Q: How can a nanobody hold a surface where acidic and basic side chains sit close together, beside a loop offering mainly small, greasy residues and exposed backbone? The target is serine protease inhibitor 1 from Anisakis simplex, and the binder is a nanobody.
Target sequence: MMFTPLIVLTLLVLATAEHQCGPNEQWSDCPGCELQCGESDKPCPAMCGDPKCYCSPDQYRRIPDGRCIRKIQCPQH
Starting nanobody sequence: QVQLQESGGGLVQSGGSLRLSCAASRNISSLLSMGWYRQAPGNQRELVASISRGGNTDYVDSVKGRFTISRDIAENTVYLQMNSLNPEDTAVYYCKGMFRDGGIWAHYWGKGTQVTVSS

Computed backbone of the complex, before any changes:
């Protein structure tokens, strides 16, 4: 029964290590579209893509250098 | 197809308060986001407050601490509480939402409501 405590600790460590994302990104197993600044009226696909650190267009935008920023901070809406 | 209808605009003295409402014709519990924009004469429309599907809010710096965006899922309505108004807040206010429409997220705009703040 000594194996049970190691499994619990191992699972906690693996879960935290696998899902480290950059600022304003969250890991998603079913990411949708991303939008860039200036794309506020662009329709985008709602279908799941491959799992990734997702820059959700609900509050965020992807800029050309790869950062995910708050859409309210876009220089143009 | 979604319809958004703003209400609650009007004339108010500087330092006063108004509450805007945006009523949606579809369930807002599953929308991706809603936001309030404003447009003063001669300016581009700017986003001032937004709320995500999960309830997270964000604001432009000029309204932080004065404006509060909120929602009532049961009434399908998003609100903007505006306190400590000043003449620079004078604008037409629009609500905008991202709703699922088939296989896409589509954007819908309300028609706007005038807010006028007198000095």

A: It has to match charges and cover the loop together. On the target, D41 and D58 are acidic, while K42, R70 and K71 are basic; P43, C44, P45 and A46 form the loop. In the starting nanobody, CDR3 covers that loop: K96 pairs with target D41, and W105 lies on target C44 and A46. CDR2 works the other side, where binder D58 forms a salt bridge with target R70. Structures and binding effects alike are computed here; nothing has been measured.

Q: Take the first variant: Y to M at position 59 in CDR2, with M to R at 98 and H to S at 107 in CDR3. What happens?

A: The calculation favors it, so all three replacements are carried forward. M98 only grazes target L35, C44 and P57, whereas R98 uses its side chain to hydrogen-bond the backbone of target S40 and K42. H107 bonds to those same two backbones and packs on target S40 and D41; the smaller S107 keeps only the S40 bond. Position 59 makes the same slight contact with target R70 and I72 either way. The new R98 bonds may outweigh what 107 gives up, but the replacements are not separated.

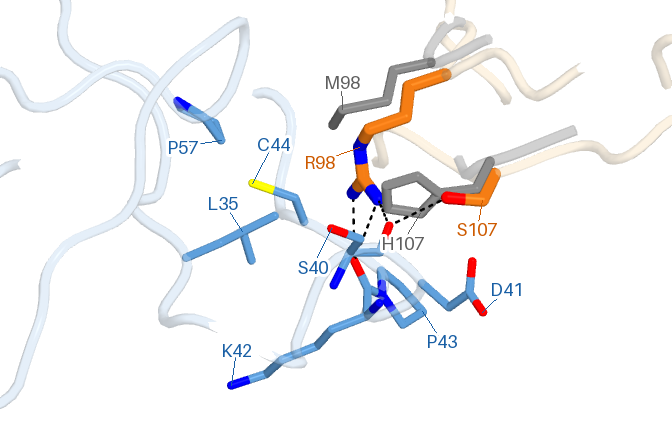
M98R and H107S near target residues L35, S40, D41, K42, P43, C44 and P57, with old side chains gray, new ones orange and the target blue. These views use one predicted model apiece and draw its polar contacts as dashes; the text follows the consensus of the predictions, so the two can differ.

Q: From that design, what about I to F at 104 and S to Y at 107, both in CDR3?

A: This variant is strongly disfavored by the calculation, and the best design so far stays. Before the change, I104 packs on target C44 and S107 hydrogen-bonds the backbone of target S40. The prediction gives no reliable placement for either aromatic newcomer, so there are no new contacts to interpret. Bulk at 107 may be hard to fit, but F104 could equally be at fault.

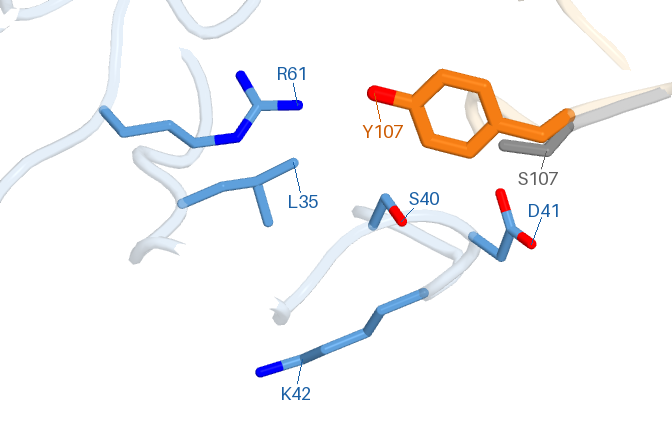
S107Y near target residues L35, S40, D41, K42 and R61.

Q: Now three in CDR3: K to D at 96, R to K at 98 and I to P at 104?

A: It is a far poorer predicted binder, and none of it is kept. K96 has been bonding to the backbone of target S40 and forming a salt bridge with target D41. D96 would set an acid against that acid, a likely source of repulsion. R98 and I104 also had contacts to lose, with the S40 and K42 backbone and with C44. The variant's pose is too uncertain to divide the blame.

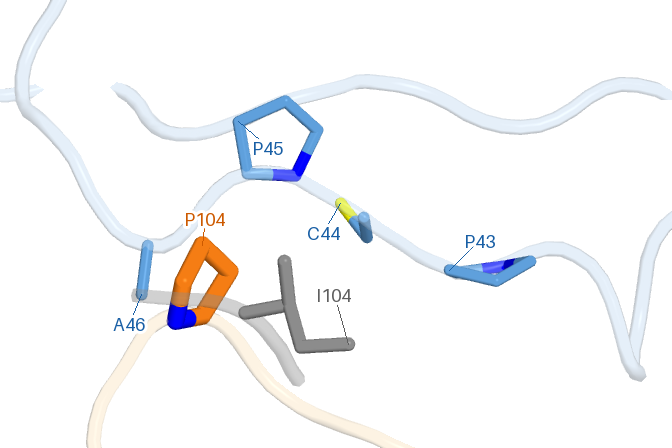
I104P near target residues P43, C44, P45 and A46, with the variant laid onto the earlier design's pose.

Q: Try CDR2 and CDR3 together: N to T at 56, D to N at 58 and I to S at 104?

A: The variant is predicted to be severely damaging, so the best design so far is unchanged. Binder D58 has a salt bridge with target R70 and packs on target I72; N58 has no charge with which to keep that bridge, a plausible part of the loss. N56 bonds to target Q59 through its own backbone, and I104 covers target C44. No dependable pose shows what T56 or S104 does instead.

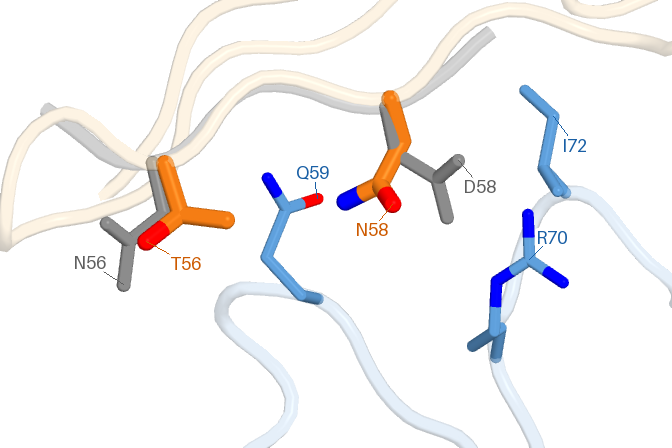
N56T and D58N near target residues Q59, R70 and I72, with the variant laid onto the earlier design's pose.

Q: And T to S at 57, D to N at 58, with R to L at 98?

A: By the score, this is far inferior; the earlier residues remain. T57 hardly meets target Q59, so little contact is at stake there. The other two replacements remove charge: N58 cannot maintain the salt bridge to target R70, and L98 cannot make R98's side-chain bonds to the backbone of target S40 and K42. Either loss could contribute, though the variant's pose is unreliable.

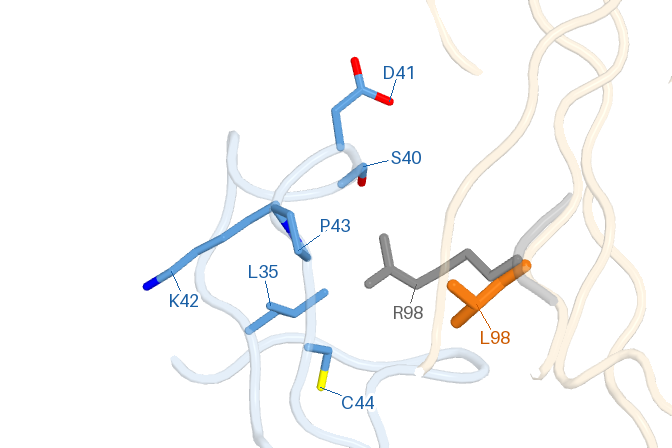
R98L near target residues L35, S40, D41, K42, P43 and C44, with the variant laid onto the earlier design's pose.

Q: Next, I to W at 104 and A to L at 106, again in CDR3?

A: This pair is predicted to be advantageous, and both replacements join the best design so far. I104 touches only target C44, while W104 spreads over P43, C44 and P45. A106 has no steady contact, but L106 packs on target P43. The added nonpolar surface probably suits this loop, although the pair doesn't reveal each residue's share. S107 also gains a bond to target D41.

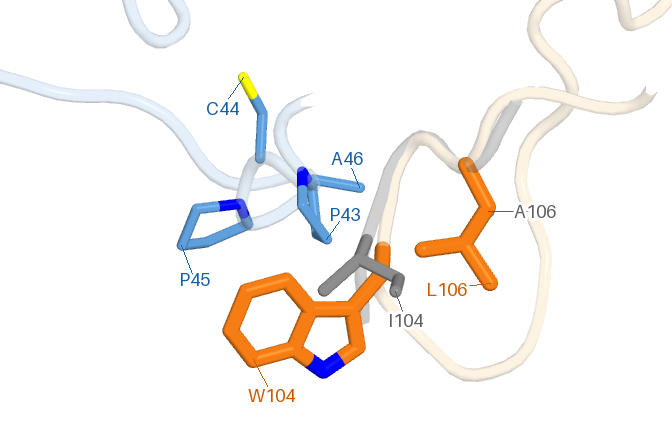
I104W and A106L near target residues P43, C44, P45 and A46.

Q: What if L becomes M at 32 and S becomes Y at 33, in CDR1, while W becomes M at 105 in CDR3?

A: The calculation disfavors this variant, plainly though not drastically, and the best design so far holds. Y33 actually gains contact, packing on target D58 and K71 and bonding to K71. M32, however, only brushes target D58, where L32 packed. M105 keeps the backbone-to-backbone bond with target C44 but covers only A46, not C44 and A46 as W105 does. Losing that aromatic surface may cost more than Y33 brings.

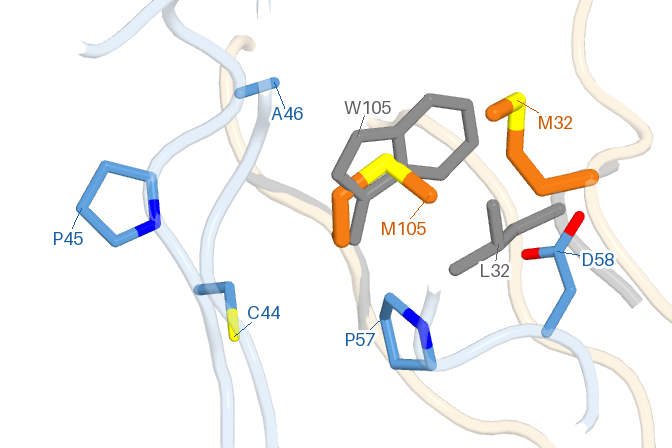
L32M and W105M near target residues C44, P45, A46, P57 and D58.

Q: How about S to E at 52 in CDR2 and R to K at 98 in CDR3?

A: Predicted binding is greatly diminished, so neither is adopted. K98 retains the side-chain bonds to the backbone of target S40 and K42, so those contacts don't explain the drop. E52 still packs on target D58 and Q59, as S52 does, but now places a negative charge near the acidic D58. That repulsion is the likelier reason, though K98 is not cleared.

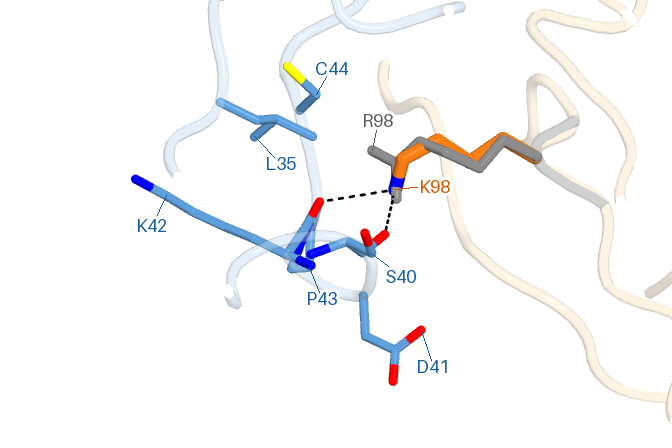
R98K near target residues L35, S40, D41, K42, P43 and C44.

Q: Then R to G at 98 and S to D at 107?

A: The score puts this variant far below the best design so far, which remains in place. G98 has no side chain to replace R98's bonds to the backbone of target S40 and K42. S107 bonds to the S40 backbone and to target D41; D107 would bring a second acid towards D41. Both changes look unfavorable, but without a trustworthy pose their effects can't be told apart.

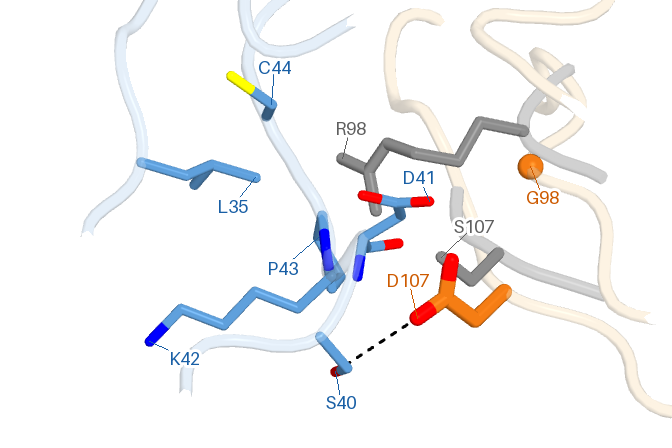
R98G and S107D near target residues L35, S40, D41, K42, P43 and C44.

Q: What do S to T at 50 and N to D at 56, in CDR2, do alongside G to A at 103 in CDR3?

A: They are predicted to be tolerated, with no real change, so the best design so far is retained. T50 keeps the bond to target Q59 and adds packing on K71. D56 still bonds to Q59 through its backbone, and A103 preserves the backbone-to-backbone bond with target A46. S52 loses its packing on target D58. The largely preserved contacts fit the neutral result.

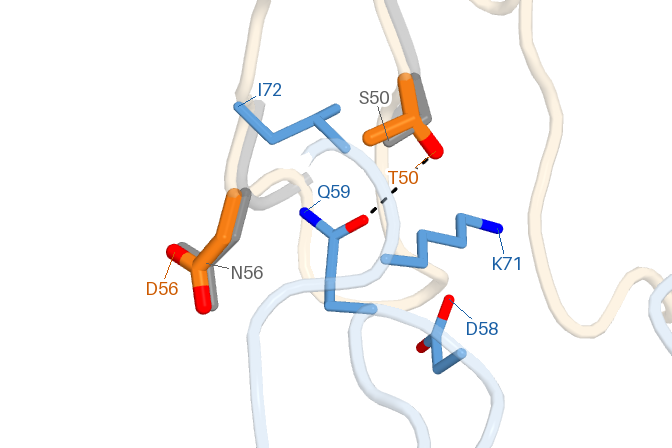
S50T and N56D near target residues D58, Q59, K71 and I72.

Q: And G to S at 54 in CDR2, with W to L at 104 and S to A at 107 in CDR3?

A: The calculation sees essentially no difference, and these replacements are not carried forward. Position 54 has no steady target contact before or after. L104 packs only on target P45, less than W104's spread over P43, C44 and P45, and A107 loses the bonds to target S40 and D41. Meanwhile, S33 gains a bond to target K71 and R98 one to the backbone of E39. Those gains may offset the losses.

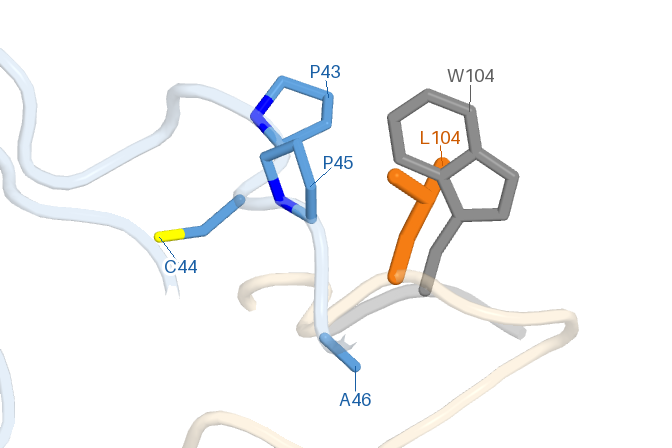
W104L near target residues P43, C44, P45 and A46.

Q: Consider S to P at 52 and M to Y at 59 in CDR2, plus W to Y at 105 in CDR3?

A: This is a better predicted binder, and all three replacements are carried forward. The contacts at the changed positions stay the same: P52 packs on target D58 and Q59, Y59 grazes R70 and I72, and Y105 keeps its backbone bond to C44 and its packing on C44 and A46. Elsewhere, Y37 and L47 gain packing on target H77, while L32, binder D58 and S107 each lose a contact. The contacts don't clearly explain the gain.

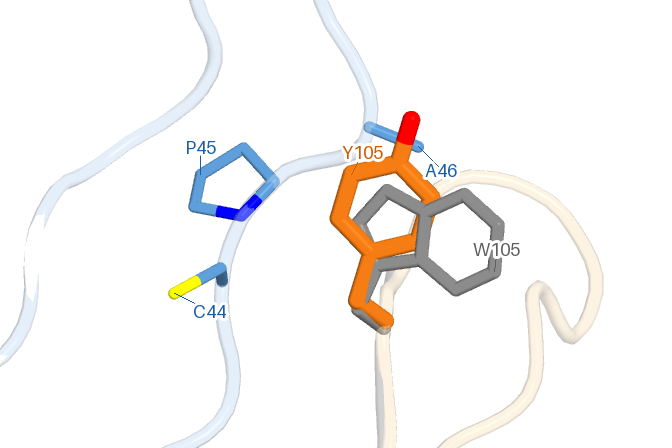
W105Y near target residues C44, P45 and A46.

Q: From there, R to L at 98 and Y back to W at 105?

A: The result is far inferior by the score, so R98 and Y105 stay. L98 finds no steady contact, and the side-chain bonds to the backbone of target S40 and K42 disappear. W105 keeps the backbone bond to C44 but packs only on A46. Losing R98's polar grip is a likely contributor, though the replacement at 105 comes with it.

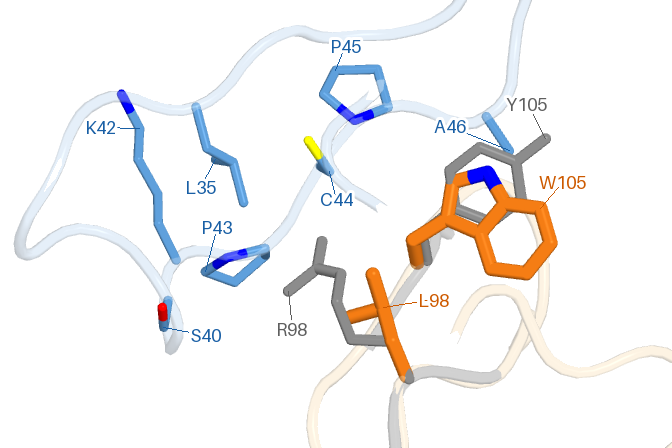
R98L and Y105W near target residues L35, S40, K42, P43, C44, P45 and A46.

Q: D to Y at 58 in CDR2 and G to W at 103 in CDR3?

A: Strongly disfavored by the calculation, this variant leaves the best design so far untouched. Y58 lacks the negative charge behind the salt bridge with target R70, a probable cost. G103 bonds backbone to backbone with target A46; whether W103 could do so is unclear, since the predicted pose can't be relied on.

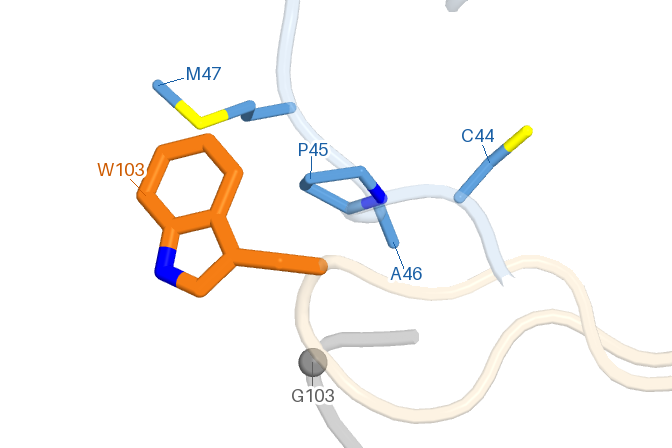
G103W near target residues C44, P45, A46 and M47, with the variant laid onto the earlier design's pose.

Q: S to N at 33 in CDR1, with K to R at 96 and Y to G at 105 in CDR3?

A: It is predicted to be highly damaging, and nothing is kept. The nanobody takes up a different pose: N33 has no steady contact, R96 pairs with target D58 instead of D41, and G105 bonds to the backbone of A46 rather than C44. G105 also lacks the aromatic side chain that covered C44 and A46, which may weaken the hold. The shifted pose prevents a position-by-position verdict.

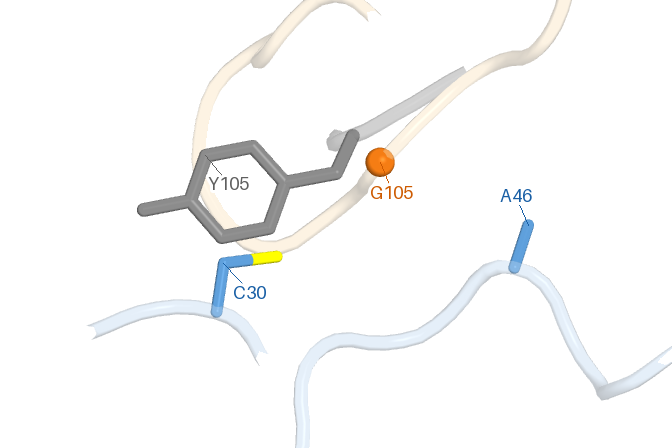
Y105G near target residues C30 and A46, with the old binder laid onto the new pose.

Q: Finally, P to S at 52 in CDR2, W to S at 104 and Y to W at 105 in CDR3?

A: The variant is a poorer predicted binder, by a plain margin, so the best design so far stands. S52 packs on target Q59 but no longer on D58. S104 merely skims C44, P45 and A46, where W104 packs on P43, C44 and P45. W105 keeps the backbone bond to C44 but packs only on A46. The small, polar S104 probably gives up useful nonpolar cover, despite new contacts from L32, R53 and S107.

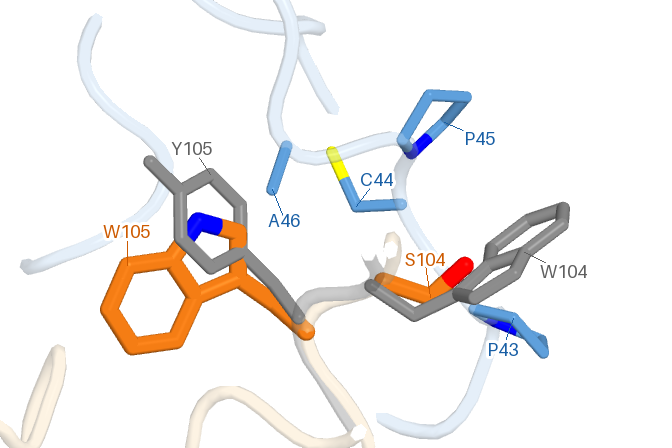
W104S and Y105W near target residues P43, C44, P45 and A46.

Q: Which design is the overall best, and how does it differ from the start?

A: It is the variant that introduced P52 and Y105, built on the earlier gains. It carries S52P, M98R, I104W, W105Y, A106L and H107S; position 59 is back to its original Y. The calculation ranks it far above the start, with moderate confidence in its interface.
Final nanobody sequence: QVQLQESGGGLVQSGGSLRLSCAASRNISSLLSMGWYRQAPGNQRELVASIPRGGNTDYVDSVKGRFTISRDIAENTVYLQMNSLNPEDTAVYYCKGRFRDGGWYLSYWGKGTQVTVSS

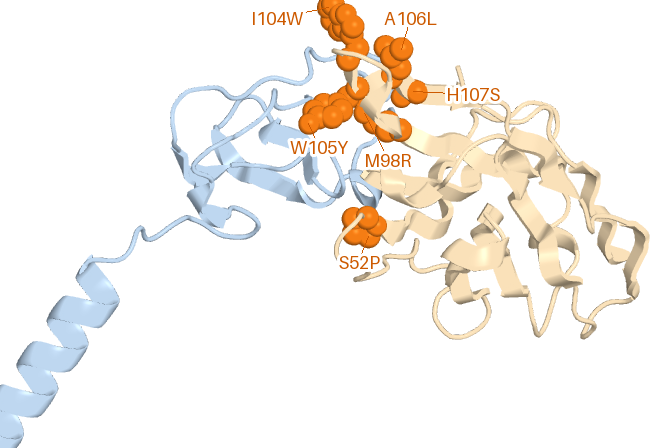
The whole final complex, with the target pale blue, the nanobody pale orange and the side chains changed from the start shown as orange spheres.

Q: What, then, does this target want from a binder?

A: The predictions favor a charge-matched frame around a well-covered loop. At 96, K suits target D41; the variants with D or R there fare far worse. At 58, an acid suits target R70, and every variant with N or Y falls sharply. At 98, R bonds to the backbone of S40 and K42; variants with K, L or G all do badly, though always with other replacements, and K keeps the same contacts.

Over P43 to A46, broad nonpolar side chains look useful: W at 104, L at 106 and an aromatic at 105. This is no blanket rule, since the variant with F104 fails alongside Y107, and L104 is tolerated in its combination. Small S at 107 works in the best design; A is tolerated, while the variants with Y or D are strongly disfavored.

P52 belongs to the best design, but its own share is unknown. T50, D56 and A103 are tolerated together. The clearest caution is against new acids facing target D41 or D58: variants with D96, D107 or E52 all score far worse, even though none tests the acid alone.